Client: Which part of this target does the nanobody cover? The target is a KTSC domain-containing protein from Phyllobacteriaceae, and both chains are numbered sequentially, not by an antibody scheme.
Target sequence: MKRLALSLTILLVAAPAGAVQTYDIGNMTCSQVQSILKRDGVAQLRYNSKSNPSLPIYNRYVSGSTFCSSRSIANLATVPTRDNPSCRVKICKRFGDR
Starting nanobody: QVQLVESGGGLVQAGGSLRLSCAASGSTTSNTVTGWYRQAPGKQRELVAAIKSSGGTYYADSVKGRFTISRDNAKNTVYLQMNSLKPGDTAVYYCNLEDRRGGILYEYWGQGTQVTVSS

Consultant: It covers a mixed surface. There is a polar helix start at the target's Ser65 and Thr66, a serine-rich loop including Ser69 and Ser72, an oily patch at Ile73 and Phe95, and a positive charge at Lys90. In the binder, CDR3 covers the helix and reaches Lys90 through Glu107. CDR2 covers the loop, with Lys52, and the oily patch, with Ala50 and Tyr58. Everything here, structures and outcomes alike, is computed; no assay has tested any of it.

Client: The starting design is the current lead, then. The first trial makes two CDR3 swaps, Glu98 to Leu and Leu105 to Phe. What is at stake?

Consultant: The binder's Glu98 packs on the target's Gly64 and Ser65, and its side chain hydrogen-bonds to the backbone of Ser65 and Thr66. Leu105 packs on Ser63 and Thr66. The pair brings a large predicted loss, so the starting design stays. The model finds no placement it trusts, so there are no new contacts to read. A likely reason is that leucine cannot make Glu98's hydrogen bonds, though the swaps were not separated.

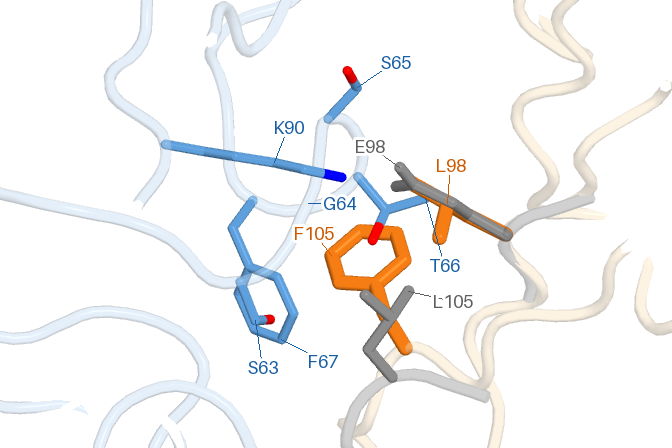
Glu98 to Leu and Leu105 to Phe, laid onto the earlier design's pose, near the target's Ser63, Ser65, Thr66 and Lys90; old side chains are gray, new ones orange and target residues blue. In every panel, a dashed line is a polar contact in that particular model; the text follows the consensus of the predictions, so the two can differ.

Client: Still from the starting design, the next trial combines Thr57 to Ile and Tyr58 to Gly in CDR2 with Glu98 to Thr in CDR3. How does that fare?

Consultant: Thr57 only grazes the target's Phe95, Tyr58 packs on Ile73 and Phe95, and Glu98 holds the helix start as before. The predicted loss is large, and again no reliable pose emerges. Glycine has no side chain to cover the oily patch, which may contribute, but three swaps share the blame. The lead is unchanged.

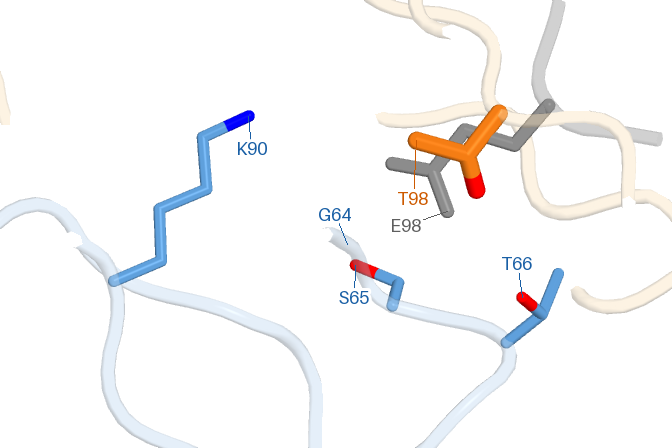
Glu98 to Thr, with the target's Gly64, Ser65, Thr66 and Lys90.

Client: What about Tyr58 to Phe in CDR2, with Ile104 to Thr and Leu105 to Ile in CDR3?

Consultant: Tyr58 sits on the target's Ile73 and Phe95, Ile104 has no lasting contact, and Leu105 rests on Ser63 and Thr66. Here the model predicts a gain, and all three swaps carry forward. Phe58 keeps both oily partners and adds Arg71 and Ser72. Thr104 now packs on Lys38, and Ile105 shifts to Gly64 and Phe67. Elsewhere, the binder's Arg45 gains Leu76, Lys52 adds a hydrogen bond to the backbone of Ser70, and Glu98 adds one to Ser65's side chain. Losing tyrosine's hydroxyl plausibly suits the oily patch, but the trial doesn't say which swap matters most.

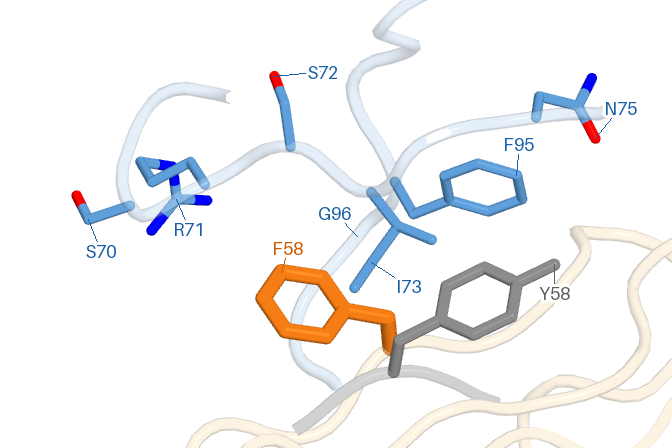
Tyr58 to Phe, with the target's Arg71, Ser72, Ile73 and Phe95.

Client: From that new lead, try Phe58 to Lys and Glu107 to Arg. Both add positive charge.

Consultant: Phe58 packs on the target's Arg71, Ser72, Ile73 and Phe95, while Glu107 forms a salt bridge with Lys90. Together the swaps produce a large predicted loss, with no dependable pose. Like charges are the probable trouble: Lys58 would sit near Arg71, and Arg107 near Lys90. The lead holds.

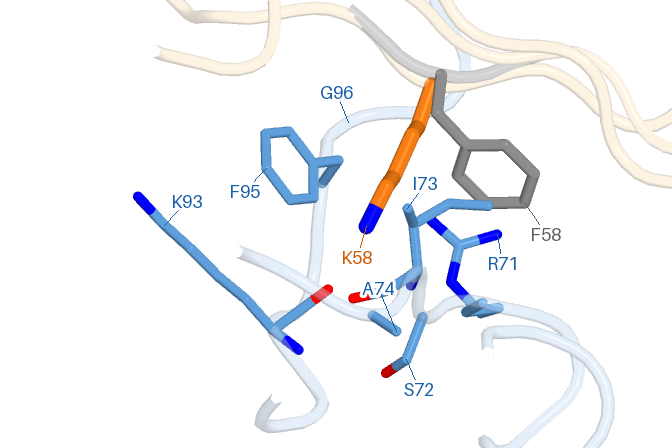
Phe58 to Lys, laid onto the earlier design's pose, with the target's Arg71, Ser72, Ile73 and Phe95.

Client: Phe58 to Leu is gentler. It comes with Asn31 to Ser in CDR1 and Tyr106 to Arg in CDR3. Does the surface accept them?

Consultant: Asn31 and Tyr106 make only slight contact, with the target's Thr66 and Lys38 respectively; Phe58 has the four partners just named. The result is a predicted loss, and the lead stays. Leu58 keeps all four partners, but Ser31 and Arg106 hold nothing steadily. The binder's Tyr37 also leaves Leu76, and Lys52 loses its bond to Ser70's backbone. Arg106 puts positive charge near Lys38, a possible reason, but the contacts don't settle which swap hurts.

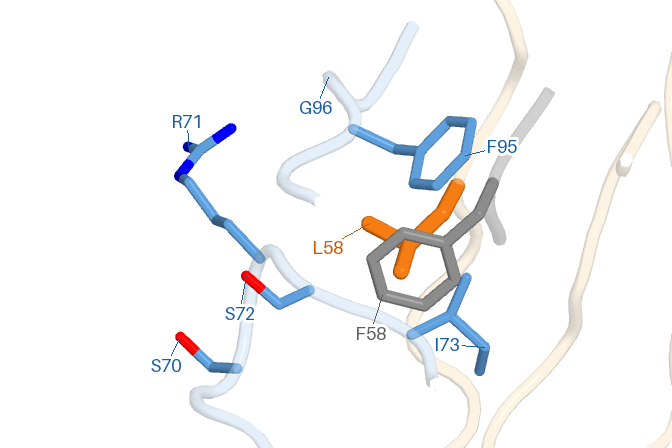
Phe58 to Leu, with the target's Arg71, Ser72, Ile73 and Phe95.

Client: Next, two CDR3 swaps on the same lead: Gly103 to Asp and Glu107 to Asn.

Consultant: Gly103 brushes the target's Phe67, and Glu107 pairs with Lys90. This too is a predicted loss, so neither swap is kept. Asp103 packs on Asp40, while Asn107 holds nothing. Val33, Glu98 and Ile105 pick up extra contacts around the helix start, but Tyr37 and Arg45 leave Leu76, and Lys52 loses Ser70's backbone. Asparagine has no charge to pair with Lys90, which may explain part of the drop.

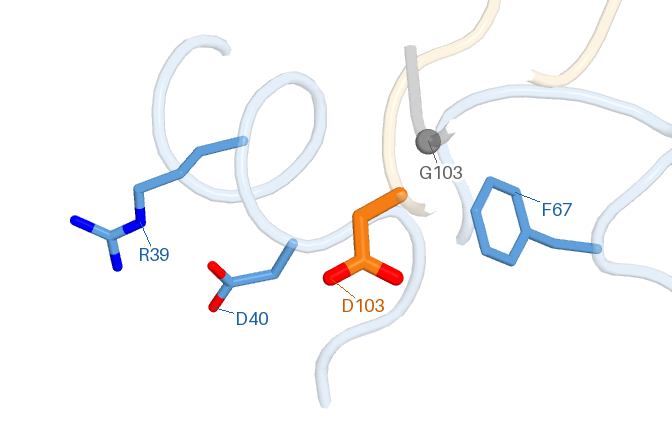
Gly103 to Asp, with the target's Arg39, Asp40 and Phe67.

Client: Now a trial that trims three charged CDR3 residues: Glu98 to Ala, Arg100 to Ala and Glu107 to Ser.

Consultant: In the lead, Glu98 packs on the target's Gly64 and Ser65, hydrogen-bonds to Ser65's backbone and side chain, and forms a salt bridge with Lys90. Arg100 hydrogen-bonds to Thr66's backbone and packs on Thr66 and Phe67. Glu107 also pairs with Lys90. Removing all this costs a large predicted loss, and the modelled complex is no longer trustworthy. The small replacements carry no charge, a likely cause, though the three effects can't be told apart. The lead remains.

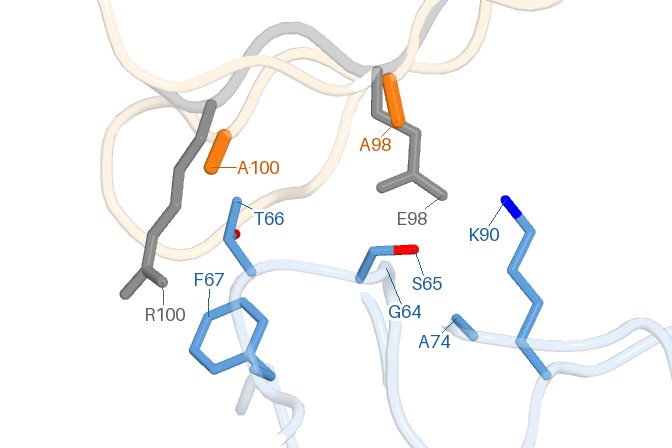
Glu98 to Ala and Arg100 to Ala, laid onto the earlier design's pose, with the target's Ser65, Thr66, Phe67 and Lys90.

Client: Asn31 to Phe is a single swap in CDR1. Could an aromatic ring find a partner there?

Consultant: Asn31 has only a fleeting touch on the target's Thr66. The swap gives a predicted loss, and because it is alone, the loss belongs to it. Phe31 finds no steady partner. The neighboring Thr32 gains a hydrogen bond to Thr66, but Lys52 loses Ser70's backbone and Glu98 loses Ser65's side chain. A large oily ring with nothing to pack against probably brings little here. The lead is unchanged.

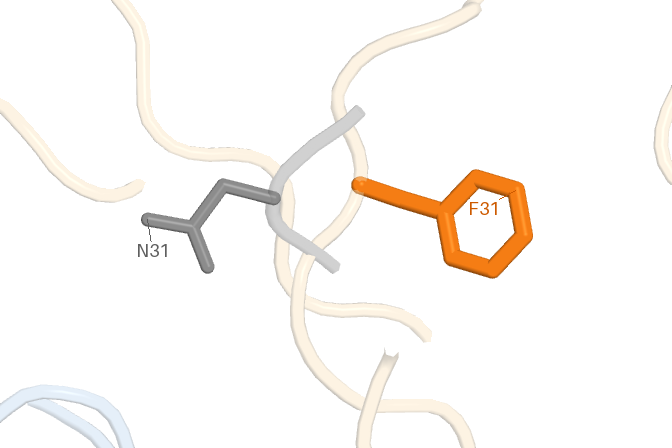
Asn31 to Phe, with the old binder laid onto the new pose and no target residue close enough to be drawn.

Client: Then Val33 to Pro in CDR1 with Lys52 to Asn in CDR2?

Consultant: Val33 packs on the target's Ser65. Lys52 packs on Ile73, and its side chain hydrogen-bonds to the backbone of Ser69, Ser70 and Ser72. The outcome is a large predicted loss, without a pose to rely on. Asparagine is shorter than lysine and may not reach the loop; proline's rigidity could matter too. The lead stays.

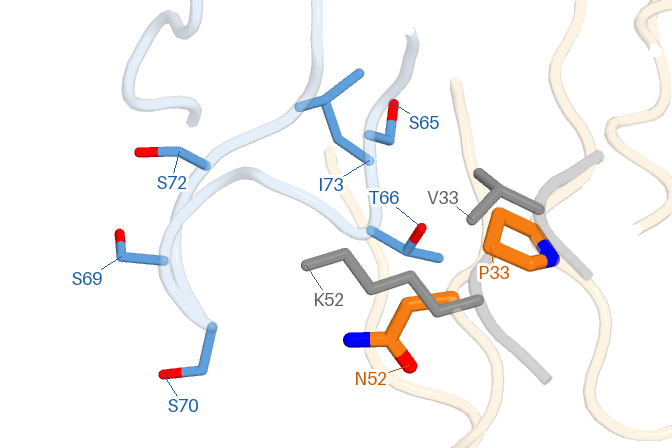
Lys52 to Asn and Val33 to Pro, laid onto the earlier design's pose, with the target's Ser65, Ser69, Ser70 and Ser72.

Client: Phe58 to Thr, by itself, tests that CDR2 position directly.

Consultant: It replaces the ring that packs on the target's Arg71, Ser72, Ile73 and Phe95. The predicted loss is large, and this single swap is enough to leave the model without a confident placement. Threonine is small and more polar, so it likely covers the oily patch poorly. Phe58 stays in the lead.

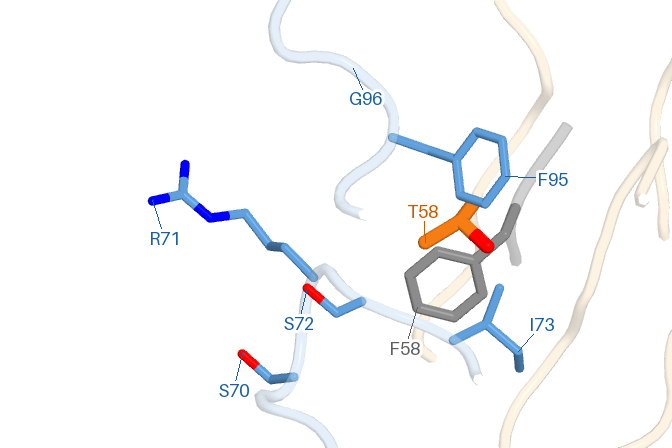
Phe58 to Thr, with the target's Arg71, Ser72, Ile73 and Phe95.

Client: What if bulk goes in elsewhere? This trial has Ala50 to Tyr in CDR2, with Gly103 to Phe and Ile105 to Leu in CDR3.

Consultant: Ala50 packs on the target's Ile73, Gly103 skims Phe67, and Ile105 packs on Gly64 and Phe67. The model answers with a large predicted loss and no convincing pose. Tyrosine and phenylalanine are far bigger than the residues they replace, so crowding is a fair guess, but no swap is isolated. The lead is as before.

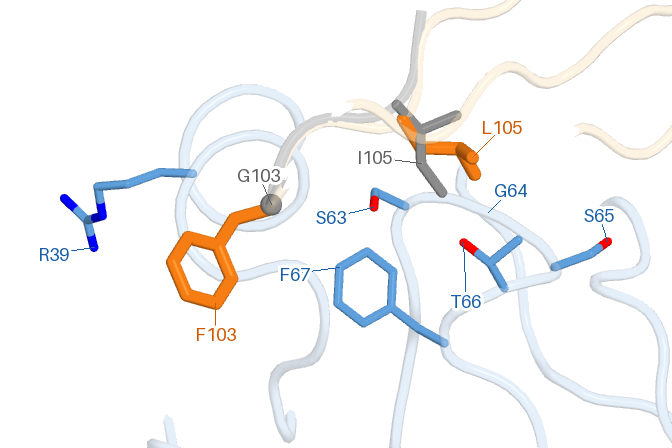
Ile105 to Leu and Gly103 to Phe, laid onto the earlier design's pose, with the target's Ser63, Gly64, Thr66 and Phe67.

Client: And a polar pair in CDR2, Ala50 to Ser and Phe58 to Asn?

Consultant: Both old residues pack on the target's Ile73, and Phe58 also covers Arg71, Ser72 and Phe95. A large predicted loss follows, again with no usable pose. Polar side chains probably suit this oily patch badly. The trial can't apportion the damage, and the lead stands.

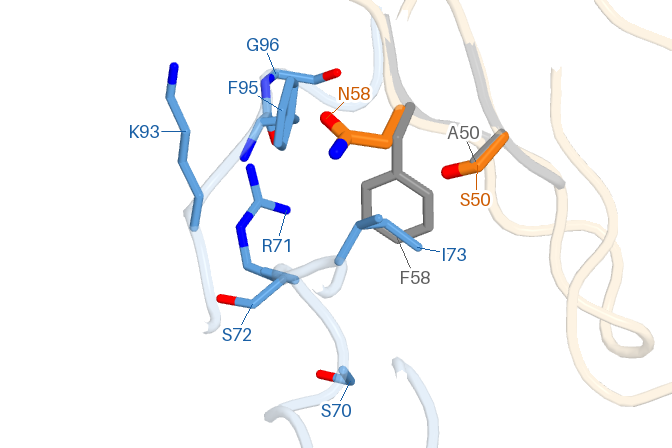
Phe58 to Asn and Ala50 to Ser, laid onto the earlier design's pose, with the target's Arg71, Ser72, Ile73 and Phe95.

Client: Phe58 to Tyr restores the starting residue. It comes with Gly56 to Ser, also in CDR2, and Ile105 to Ala in CDR3.

Consultant: Gly56 has no steady contact, Phe58 has its four partners, and Ile105 packs on the target's Gly64 and Phe67. The verdict is a predicted loss, so the lead keeps all three old residues. Tyr58 holds only Ile73 and Phe95, Ala105 only Phe67, and Ser56 just grazes Ser70 and Phe95. Val33 and Glu98 gain contacts at Thr66, but Tyr37 and Arg45 leave Leu76, and Leu47 leaves Phe95. Alanine's smaller oily surface may be one cause among several.

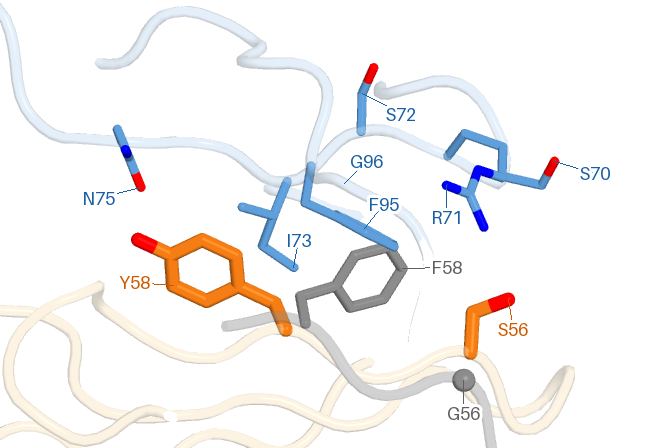
Phe58 to Tyr and Gly56 to Ser, with the target's Ser70, Arg71, Ile73 and Phe95.

Client: Lys52 to Arg keeps the positive charge. Does a single swap like that register?

Consultant: Lys52 packs on the target's Ile73 and hydrogen-bonds to the backbone of Ser69, Ser70 and Ser72. The swap earns a predicted gain of its own and becomes part of the lead. Arg52 bonds to the backbone of Ser65, Ser69 and Ser72, giving up Ser70 and the packing on Ile73. Arginine's larger, hydrogen-bond-rich end group plausibly helps it serve both the loop and the helix start.

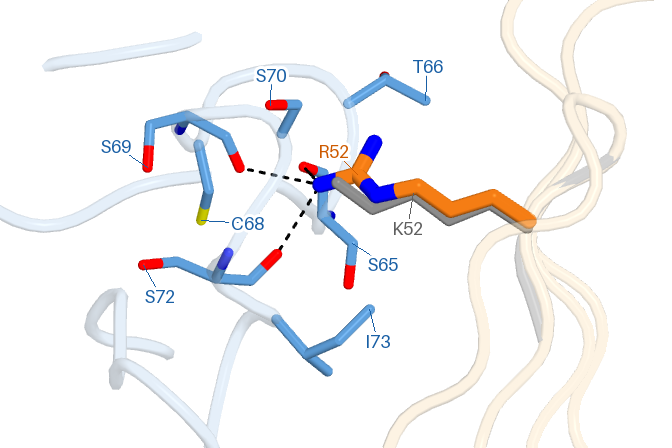
Lys52 to Arg, with the target's Ser65, Ser69, Ser70 and Ser72.

Client: On that lead, Glu98 to Lys reverses a charge in CDR3.

Consultant: Glu98 packs on the target's Gly64 and Ser65, hydrogen-bonds to Ser65's backbone and side chain, and pairs with Lys90. Reversing it causes a large predicted loss, and the model can no longer place the binder with confidence. Since nothing else changes, the loss is this swap's own. Repulsion between Lys98 and Lys90 is the natural inference. Glu98 stays.

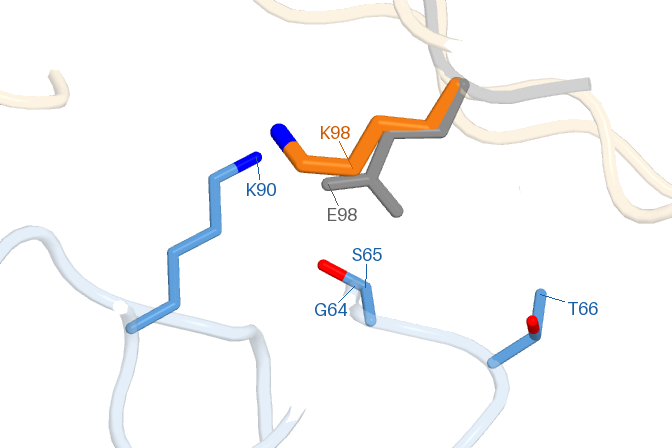
Glu98 to Lys, laid onto the earlier design's pose, with the target's Gly64, Ser65, Thr66 and Lys90.

Client: Two CDR2 swaps next, Ser53 to Gly and Tyr59 to Trp.

Consultant: Ser53 has no steady contact, and Tyr59 barely reaches the target's Phe95. The pair brings a predicted gain, and both swaps join the lead. Gly53 still touches nothing steadily. Trp59 packs on Gly96, Asp97 and Arg98, and its backbone hydrogen-bonds with Gly96's backbone. Thr57 forms a similar backbone pairing with Arg98, Arg52 packs on Ser70, and Phe58 trades Phe95 for Asp97. Tryptophan's broad ring offers more packing surface, a likely factor, though Gly53's share is unknown.

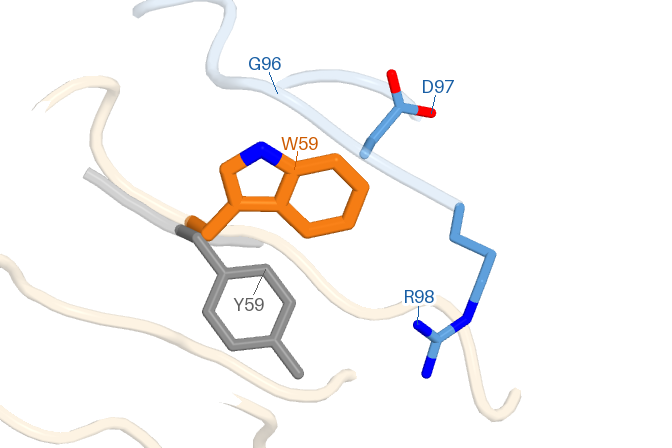
Tyr59 to Trp, with the target's Gly96, Asp97 and Arg98.

Client: With that lead, Phe58 to Leu returns, now alongside Arg100 to Tyr in CDR3.

Consultant: Phe58 now packs on the target's Arg71, Ile73 and Asp97. Arg100 packs on Phe67 and hydrogen-bonds to Thr66's backbone and side chain. The two swaps give a predicted loss and are dropped. Leu58 actually touches more residues, adding Ser72 and Phe95, so its contact list doesn't explain the result. Tyr100 packs on Thr66 and Phe67 without the hydrogen bonds, a possible reason. Tyr37 also leaves Leu76, and Thr57 loses its pairing with Arg98.

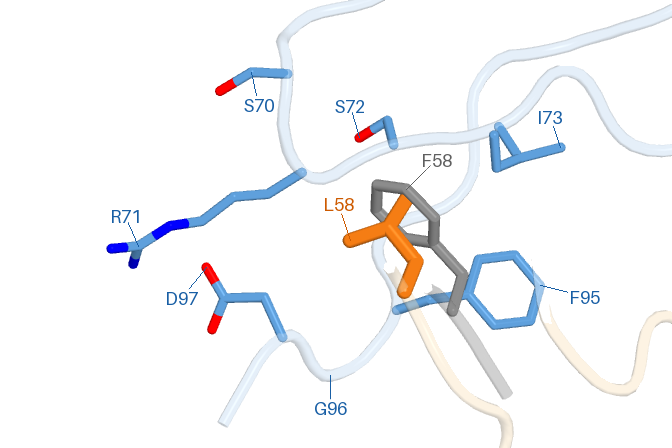
Phe58 to Leu, with the target's Arg71, Ile73, Phe95 and Asp97.

Client: Which design comes out best overall?

Consultant: The one carrying Trp59 and Gly53, along with Arg52, Phe58, Thr104 and Ile105. Against the starting design it shows a large predicted gain, with a confidently modelled interface.
Final nanobody: QVQLVESGGGLVQAGGSLRLSCAASGSTTSNTVTGWYRQAPGKQRELVAAIRGSGGTFWADSVKGRFTISRDNAKNTVYLQMNSLKPGDTAVYYCNLEDRRGGTIYEYWGQGTQVTVSS

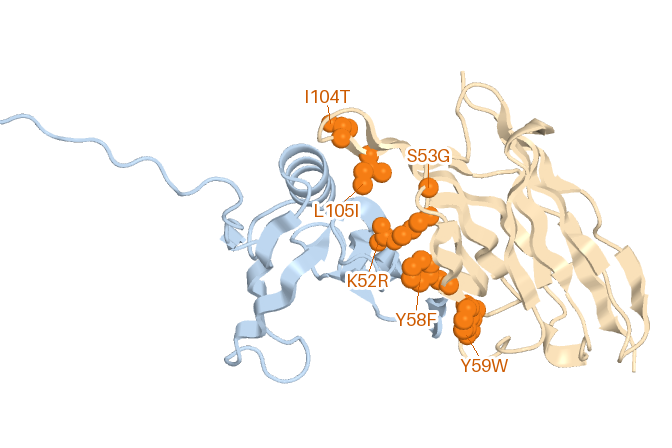
The whole final complex, with the target pale blue, the binder pale orange, and side chains that differ from the start shown as orange spheres.

Client: So what does this target want from a binder?

Consultant: The predictions favor an acid at position 98, facing the target's Ser65 and Lys90. Leucine, threonine, alanine and lysine all accompany large losses there, and lysine does so alone. An acid at 107 also looks useful beside Lys90, though its replacements were never tested singly.

At 58, they favor phenylalanine over the oily patch. Threonine fails alone; glycine, lysine and asparagine fail in company. Leucine and tyrosine hold a pose but lose ground in mixed trials, so their verdict is softer.

At 52, a long, positive side chain suits the serine loop's backbone, with arginine predicted better than lysine. At 59, tryptophan looks promising along Gly96 to Arg98. Arginine at 100 seems worth keeping for Thr66, and a mid-sized oily residue such as isoleucine at 105 for Phe67, both with some doubt. Small Ala50 also appears best left alone.

What to avoid is positive charge facing Lys90, small or polar side chains over Ile73, and an oily ring at 31, where it finds no partner.